# Minibinder design review: surface-adhesin protein E-like domain

The target is a surface-adhesin protein E-like domain-containing protein from Pseudomonadota.

Target sequence: MYKMRVLTLKKYVFGLLMLAIAPANAEYQSYGISEQIDYLLIPKTHIWRDNPRMWTIKQYLDSGSKFSLVYALQEADCDRNKLRYRSQTWVIRNDSEEDQLLTDTSVKKWRNLKSESFEEILHTFLCTYVQEKEDE

Starting binder: MVFRFFQDDGNPFFNSGGDVTPETEYRVFAHRFRVLVEEIASGSDTEEEREERLEEIEELLEILKELRKEIERQRRQ

Predicted structure:
């Protein structure tokens, strides 16, 4: 119950934010926080193709976790309400100065949106993001 | 279209801190670029996969150009 209210509220606020300030000053925007992971999206990397795509980041807030960040290029099928990964890069914490990087370039199968999840928010953003314009 | 924006008393906050920096992003996207180039050079992709990888490379080059500008700008300040 609580998750649905929070997700619904963030969805509306996020849409308003994107219309008002996204291209000017925001490099990253959170679309959810759960289990000490901040789910970020990068609006300036959003590209309309046959299926829209954009880079997202999982920022691991727990300094003891294996990953610090996971970058993912995600793509939405707006007609069938599905998402898929096109690419992922894990930033793996290392005791030395430099974190290790691991990349998967394979395009994954389309997956269904999980109910009551941040995936619904991400899909909505991918499918409804509009560059700022006076309209007309 | 339009837009107007938002301005409310409870800031719907974007995350400005943590490990996400222009230098880390550059490192991630440059690594991704190198991996894609190696994959294309291997010759193992189908024609469709190769076209998709080339499109991704073009997108990454634009991202890297913008990140390089931002990193240089920050170093001068």
């Amino acid at each position: 119950m609580y998750k649905m209210r929070v997700l619904t509220l963030k969805k509306y606020v996020f849409g308003l934010l994107m219309l008002a300030i996204a291209p000017a000053n925001a490099e990253y925007q959170s679309y959810g926080i759960s289990e000490q992971i901040d789910y970020l999206l990068i609006p300036k990397t959003h590209i309309w193709r046959d299926n829209p795509r954009m880079w997202t980041i999982k920022q691991y807030l727990d300094s003891g976790s294996k990953f610090s960040l996971v970058y993912a290029l995600q793509e939405a099928d707006c007609d069938r309400n599905k998402l898929r990964y096109r690419s992922q890069t894990w930033v793996i914490r290392n005791d030395s100065e430099e974190d290790q990087l691991l990349t998967d370039t394979s395009v994954k199968k389309w997956r269904n949106l999980k109910s009551e999840s941040f995936e619904e928010i991400l899909h909505t953003f991918l499918c409804t993001y509009v560059q700022e314009k006076e309209d007309e | 279209m339009v837009f107007r924006f938002f301005q409310d008393d409870g800031n719907p906050f974007f995350n400005s801190g943590g490990d996400v920096t222009p230098e880390t992003e550059y490192r991630v996207f440059a690594h991704r670029f190198r991996v894609l180039v190696e994959e294309i050079a291997s010759g193992s992709d189908t024609e469709e996969e190769r076209e998709e990888r080339l499109e991704e490379i073009e997108e990454l080059l634009e991202i890297l150009k913008e990140l390089r500008k931002e990193i240089e700008r920050q170093r001068r300040q």

None of these binders has been made or assayed, so every structure and binding effect is a computed prediction.

## The N-terminal loop and the start of helix 1

The first design changes binder valine 2 to isoleucine, at a loop position with no lasting target contact. The predicted consequence is preserved binding, and the starting binder remains the parent. Ile2 finds no steady partner either, although the pose shifts and binder Phe5 settles against target Ile121.

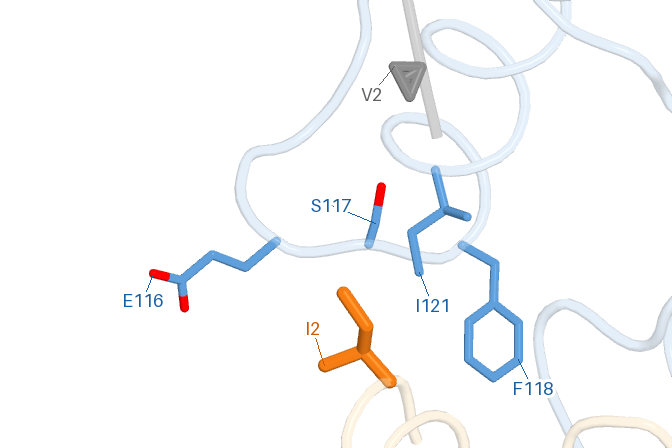
Valine 2 to isoleucine near target Glu116, Ser117, Phe118 and Ile121, with the old binder overlaid on the new pose, the old side chain gray, the new one orange and target residues blue. Dashes in these pictures mark polar contacts in a single prediction; the text counts only contacts that most of the models share.

Next comes binder phenylalanine 3 to leucine, where the ring has no steady hold on the target. The modelled effect on binding is neutral, and the parent stays. Leu3 only grazes target Ser30, which suggests that side-chain shape matters little here.

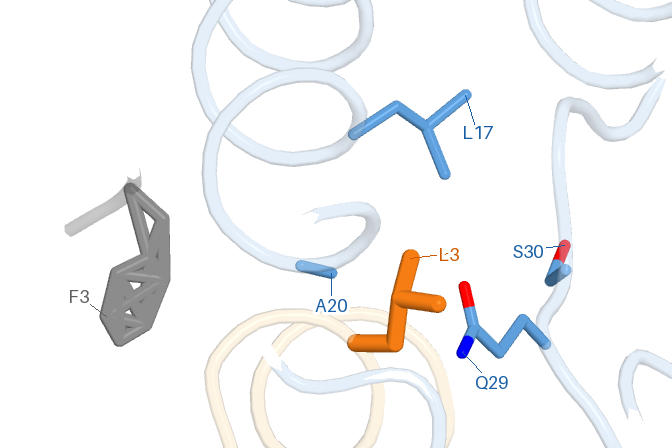
Phenylalanine 3 to leucine, overlaid on the new pose, with target Leu17, Ala20, Gln29 and Ser30.

In helix 1, binder glutamate 25 goes to serine. The glutamate hydrogen-bonds to target Tyr28 and lies against Tyr28 and Tyr71. With serine in place, the target is predicted to be engaged better, and this design becomes the parent. Ser25 hydrogen-bonds to target Tyr28 and Tyr71, and binder Val20 gains a backbone hydrogen bond to target Gln59. A short hydroxyl side chain probably satisfies these tyrosines without placing a long, charged group between them.

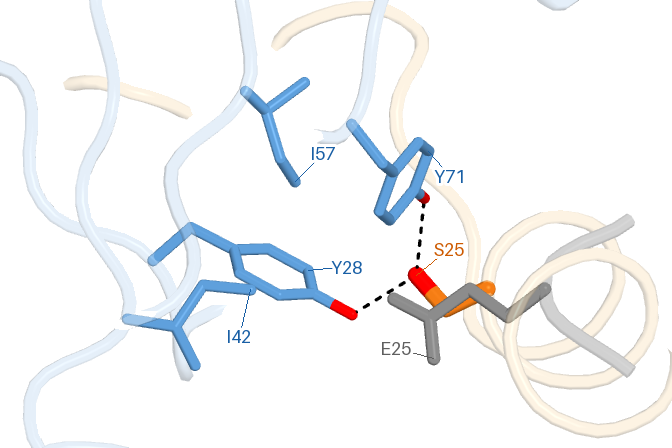
Glutamate 25 to serine, with target Tyr28, Ile42, Ile57 and Tyr71.

Binder glutamine 7 to asparagine shortens a loop residue that has no regular partner. If it were made, binding would probably be untouched, and it is not kept. Asn7 is equally unengaged. Binder Asp19 gains a salt bridge to target Arg93 while binder Val20 loses its backbone bond, changes that may offset each other.

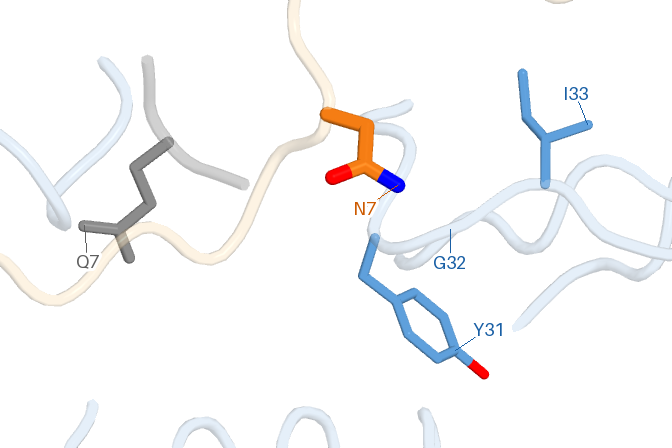
Glutamine 7 to asparagine, overlaid on the new pose, with target Tyr31, Gly32 and Ile33.

## Helix 2 and the target's arginines

Binder glutamate 56 to proline alters a helix 2 residue that brushes target Trp55 and Leu73. The predicted consequence is greatly weakened binding, so the parent stands. Pro56 just reaches target Arg49, and binder Glu52 loses its salt bridges to target Arg53 and Arg86. Proline lacks the backbone NH that a helix needs and probably distorts this one. The mutation also removes a negative charge beside a basic patch.

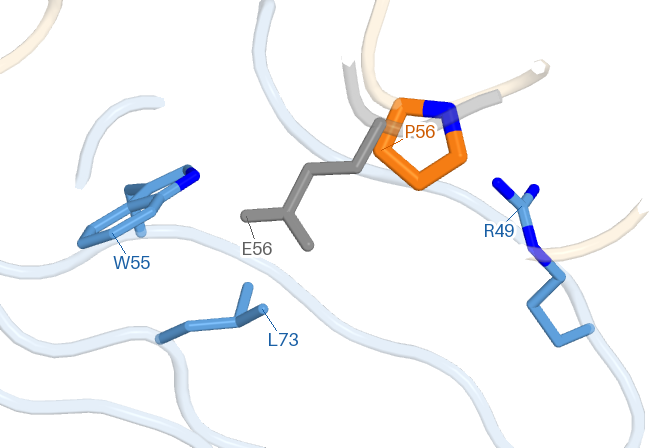
Glutamate 56 to proline, with target Arg49, Trp55 and Leu73.

## The loop and the aromatic face

Binder phenylalanine 6 to tryptophan enlarges a loop residue with no steady contact in the parent. The computed effect on binding is neutral, and the mutation is set aside. Trp6 rests on target Phe14, but this contact lies outside the main site and seems to add little.

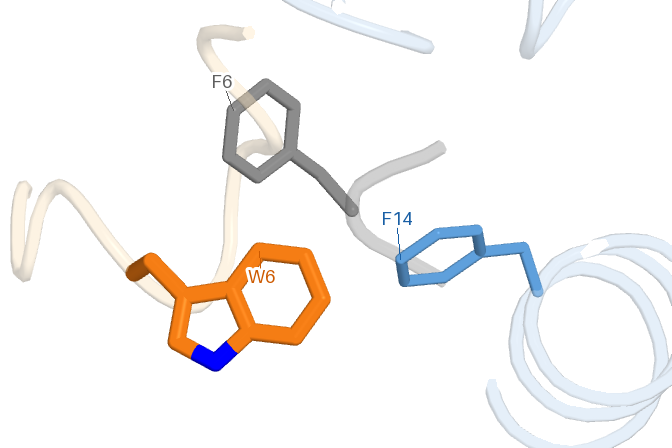
Phenylalanine 6 to tryptophan, overlaid on the new pose, with target Phe14.

Binder phenylalanine 29 to lysine replaces a helix 1 ring that sits against target Trp55 and Tyr71. With lysine in place, the target is predicted to be engaged about as well as by the parent, which is retained. However, the binder adopts a different pose, in which Lys29 has no stable contact. The tie therefore does not show that the original arrangement tolerates lysine.

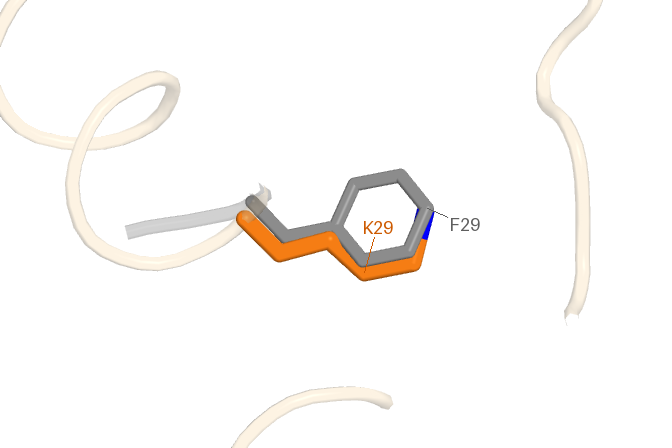
Phenylalanine 29 to lysine, overlaid on the new pose, with no target residue near enough to draw.

One design combines binder valine 20 to serine with glutamate 66 to histidine. Val20 nestles against target Tyr28, Ile57 and Leu69 and bonds through its backbone to Gln59, whereas binder Glu66 has no steady partner. If these mutations were made, binding would probably be little changed, and neither is kept. Neither new side chain holds on to the target. The contacts do not explain why losing the valine's packing costs so little.

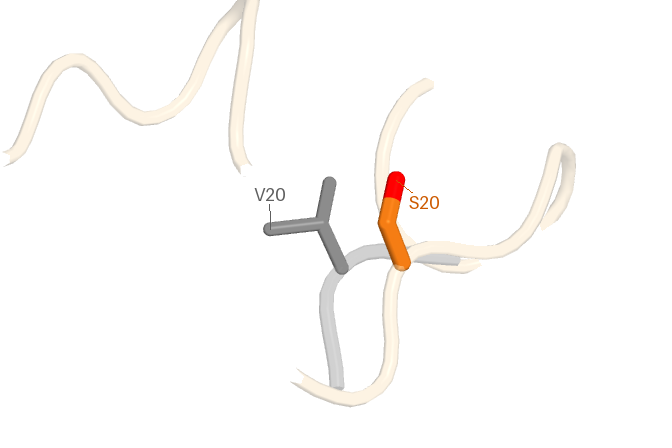
Valine 20 to serine, overlaid on the new pose, with no target residue near enough to draw.

## Helix 1, its flanking loop and their partners

Binder arginine 27 to aspartate reverses the charge of a residue that forms a salt bridge with target Glu98 and a hydrogen bond to the backbone of Asp99. The predicted consequence is weakened binding, and the parent is unchanged. Asp27 loses those interactions and only skims target Leu101. A short, negative side chain is probably a poor match for this acidic target loop.

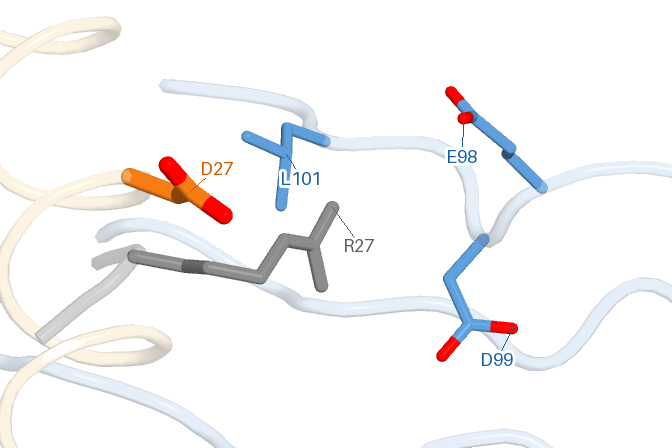
Arginine 27 to aspartate, with target Glu98, Asp99 and Leu101.

Binder valine 2 to isoleucine returns, now on the Ser25 parent, where the valine again has no lasting contact. The modelled effect is favorable for binding, and the design becomes the new parent. The pose shifts, but Ile2 gains no steady partner, so the contacts leave the gain unexplained. Given the earlier neutral result, this is weak evidence for any general preference for isoleucine.

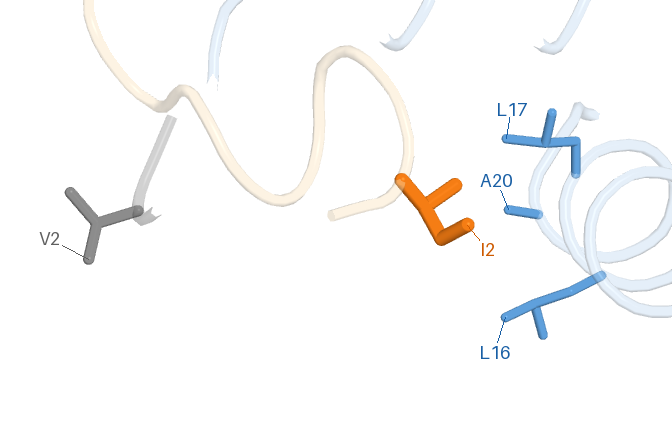
Valine 2 to isoleucine, overlaid on the new pose, with target Leu16, Leu17 and Ala20.

The next design pairs binder aspartate 19 to leucine with threonine 24 to tyrosine. Asp19 lightly touches target Gln59 and Leu69, and binder Thr24 brushes target Leu69 and Tyr71. With these mutations in place, the target is predicted to be engaged far worse than by the parent, and both are dropped. Leu19 remains marginal, while Tyr24 lies against target Leu69 and Val91 and hydrogen-bonds to Asp99. Elsewhere, binder Arg32 leaves target Trp55, and binder Glu52 loses target Arg53. The new ring may wedge the binder out of position, but neither mutation can be blamed alone.

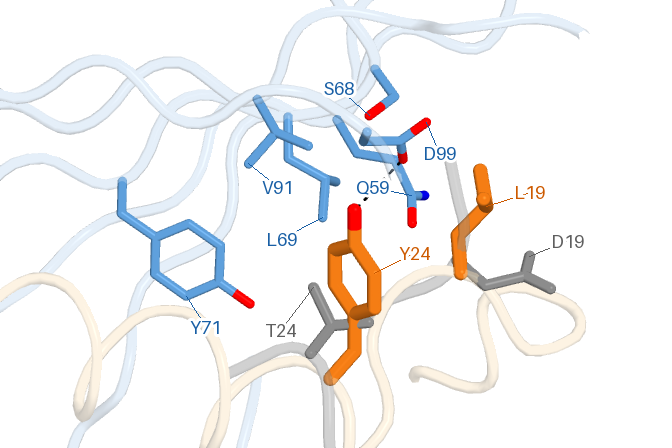
Threonine 24 to tyrosine and aspartate 19 to leucine, with target Gln59, Ser68, Leu69, Tyr71, Val91 and Asp99.

Binder serine 25 to tyrosine enlarges the residue that hydrogen-bonds to target Tyr28 and Tyr71. If it were made, binding would probably be severely compromised, so serine stays. No reliable pose emerges for this design. Since glutamate is accommodated and serine does better, the space probably suits a small polar group and cannot take a rigid ring.

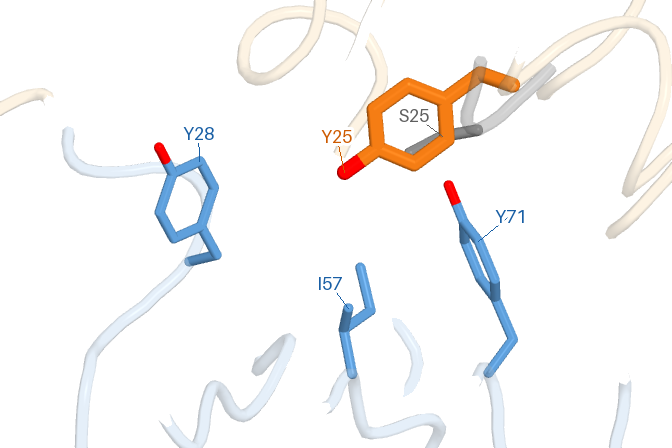
Serine 25 to tyrosine, with target Tyr28, Ile57 and Tyr71.

Binder aspartate 9 to tyrosine changes another loop residue without a regular partner. The predicted consequence is preserved binding, and the parent stays. Tyr9 meets target Leu7, away from the main site, while binder Glu39 loses its packing on target Thr105 and binder Glu52 its salt bridge to target Arg53. Any benefit at the periphery may be cancelled by these losses.

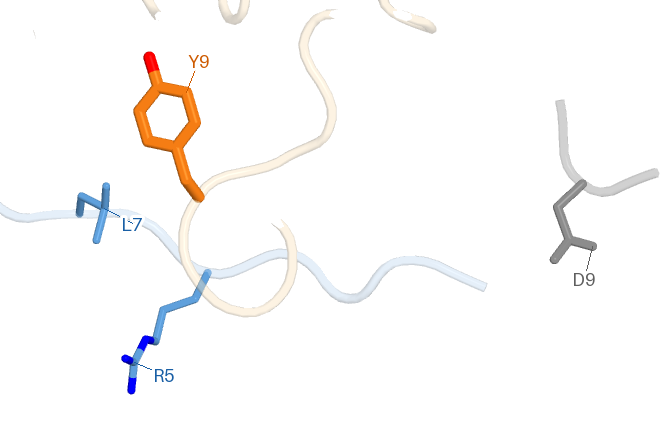
Aspartate 9 to tyrosine, overlaid on the new pose, with target Arg5 and Leu7.

## The target's strand surface and the binder's N-terminus

Binder phenylalanine 29 to tyrosine adds a hydroxyl to the ring that contacts target Trp55 and Tyr71. The computed effect is strongly unfavorable for binding, and phenylalanine is retained. As with lysine, the binder takes a different pose and residue 29 loses its hold. Both results suggest that the original pose needs a nonpolar group here, though the contacts do not explain why the lysine design fares so much better.

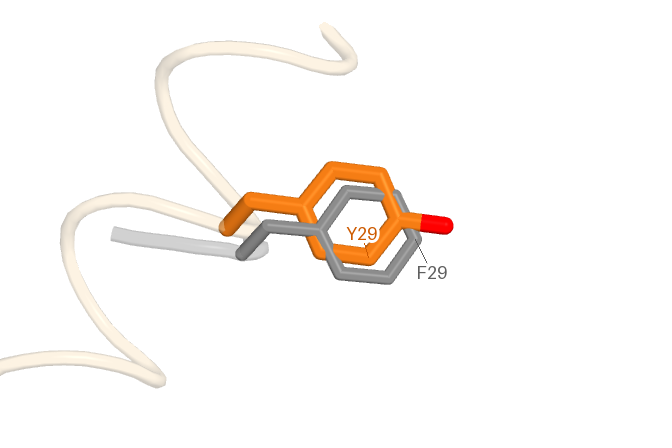
Phenylalanine 29 to tyrosine, overlaid on the new pose, with no target residue near enough to draw.

Binder valine 20 to leucine is combined with arginine 32 to valine. Val20 contacts target Tyr28, Ile57, Gln59 and Leu69, while binder Arg32 lies across target Trp55 and Thr105 and hydrogen-bonds to Ser87. With these mutations in place, the target is predicted to be engaged far better, and this design becomes the parent.

Leu20 rests against target Tyr28, Gln59 and Leu69, and binder Val32 against target Trp55. Binder Asp19 gains target Ser68 and a salt bridge to Arg93, and binder Leu36 now meets target Thr105. Leucine may fill its hydrophobic patch better, and valine may cover the tryptophan without bringing positive charge near the target's arginines. No design separates their contributions.

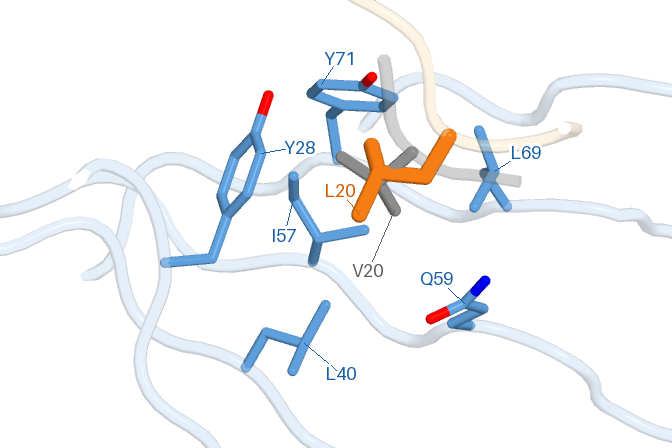
Valine 20 to leucine, with target Tyr28, Leu40, Ile57, Gln59, Leu69 and Tyr71.

Binder glutamine 7 to asparagine is tried on this parent, where the glutamine still lacks a steady contact. If it were made, binding would probably be unaffected, and it is again left out. Asn7 also finds no partner, consistent with a position that contributes little.

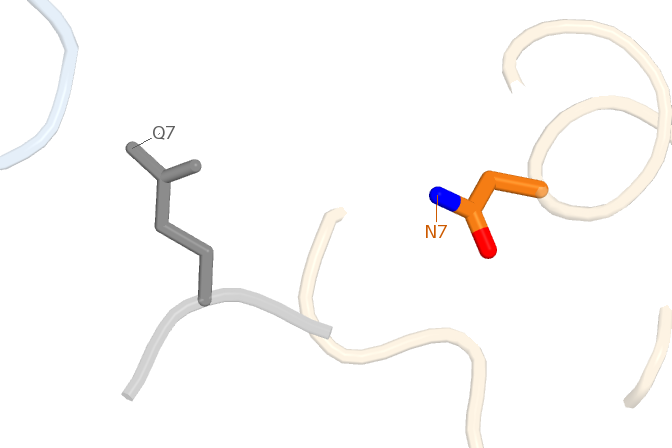
Glutamine 7 to asparagine, overlaid on the new pose, with no target residue near enough to draw.

Binder histidine 31 to phenylalanine replaces a helix 1 residue that leans on target Leu101 and hydrogen-bonds to Thr103. The predicted consequence is preserved binding, and histidine stays. Phe31 covers target Leu101 and Thr103, apparently trading the hydrogen bond for nonpolar contact. Target Arg53 also exchanges binder Glu56 for Glu55 and Glu59 as salt-bridge partners.

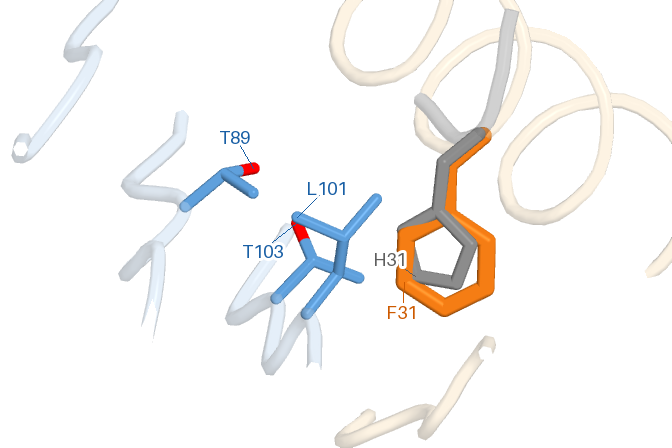
Histidine 31 to phenylalanine, with target Thr89, Leu101 and Thr103.

Binder phenylalanine 3 to histidine changes a ring that only grazes target Glu27. The modelled effect on binding is neutral, and the parent is kept. His3 makes the same glancing contact, which, like the leucine result, suggests a permissive position.

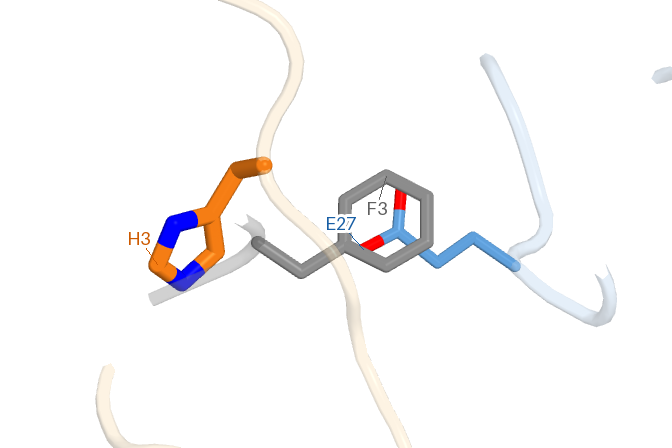
Phenylalanine 3 to histidine, overlaid on the new pose, with target Glu27.

## What the predictions favor

The best design carries valine 2 to isoleucine, valine 20 to leucine, glutamate 25 to serine and arginine 32 to valine. It is predicted to bind far better than the starting binder, with a confidently modelled interface.

Best design: MIFRFFQDDGNPFFNSGGDLTPETSYRVFAHVFRVLVEEIASGSDTEEEREERLEEIEELLEILKELRKEIERQRRQ

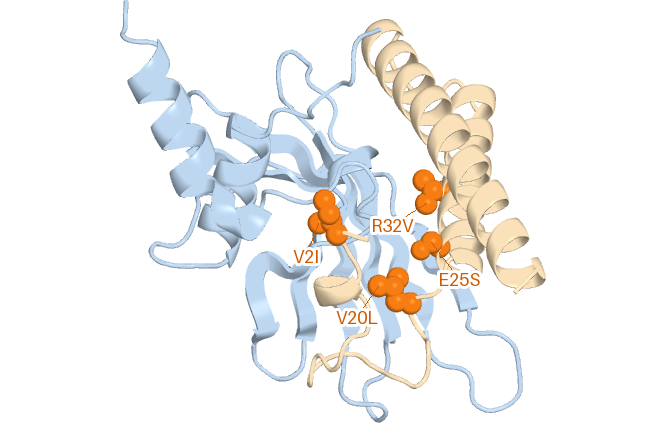
The whole final complex, with the target pale blue, the binder pale orange and side chains that differ from the start as orange spheres.

The predictions favor a largely nonpolar binder surface over the target's strands. Phenylalanine at binder position 29 covers target Trp55 and Tyr71. Leucine at binder position 20 and valine at 32, supported only as a pair, meet the target's Tyr28 and Leu69 patch and its Trp55, respectively. Binder position 25 favors a small hydrogen-bonding side chain between target Tyr28 and Tyr71, while position 31 accepts histidine or phenylalanine.

Around this core, the models favor complementary charges: arginine at binder position 27 for the acidic loop at target Glu98, and helix 2 glutamates at 52, 55, 56 and 59 for target Arg49, Arg53 and Arg86. Of those glutamates, only Glu56 is probed by mutation. The binder's first few residues offer little consistent contact, and the benefit of Ile2 remains unexplained.

The predictions argue against tyrosine at binder position 25, polar groups at 29 if the pose is to be kept, aspartate at 27, proline at 56, and the combination of Leu19 with Tyr24.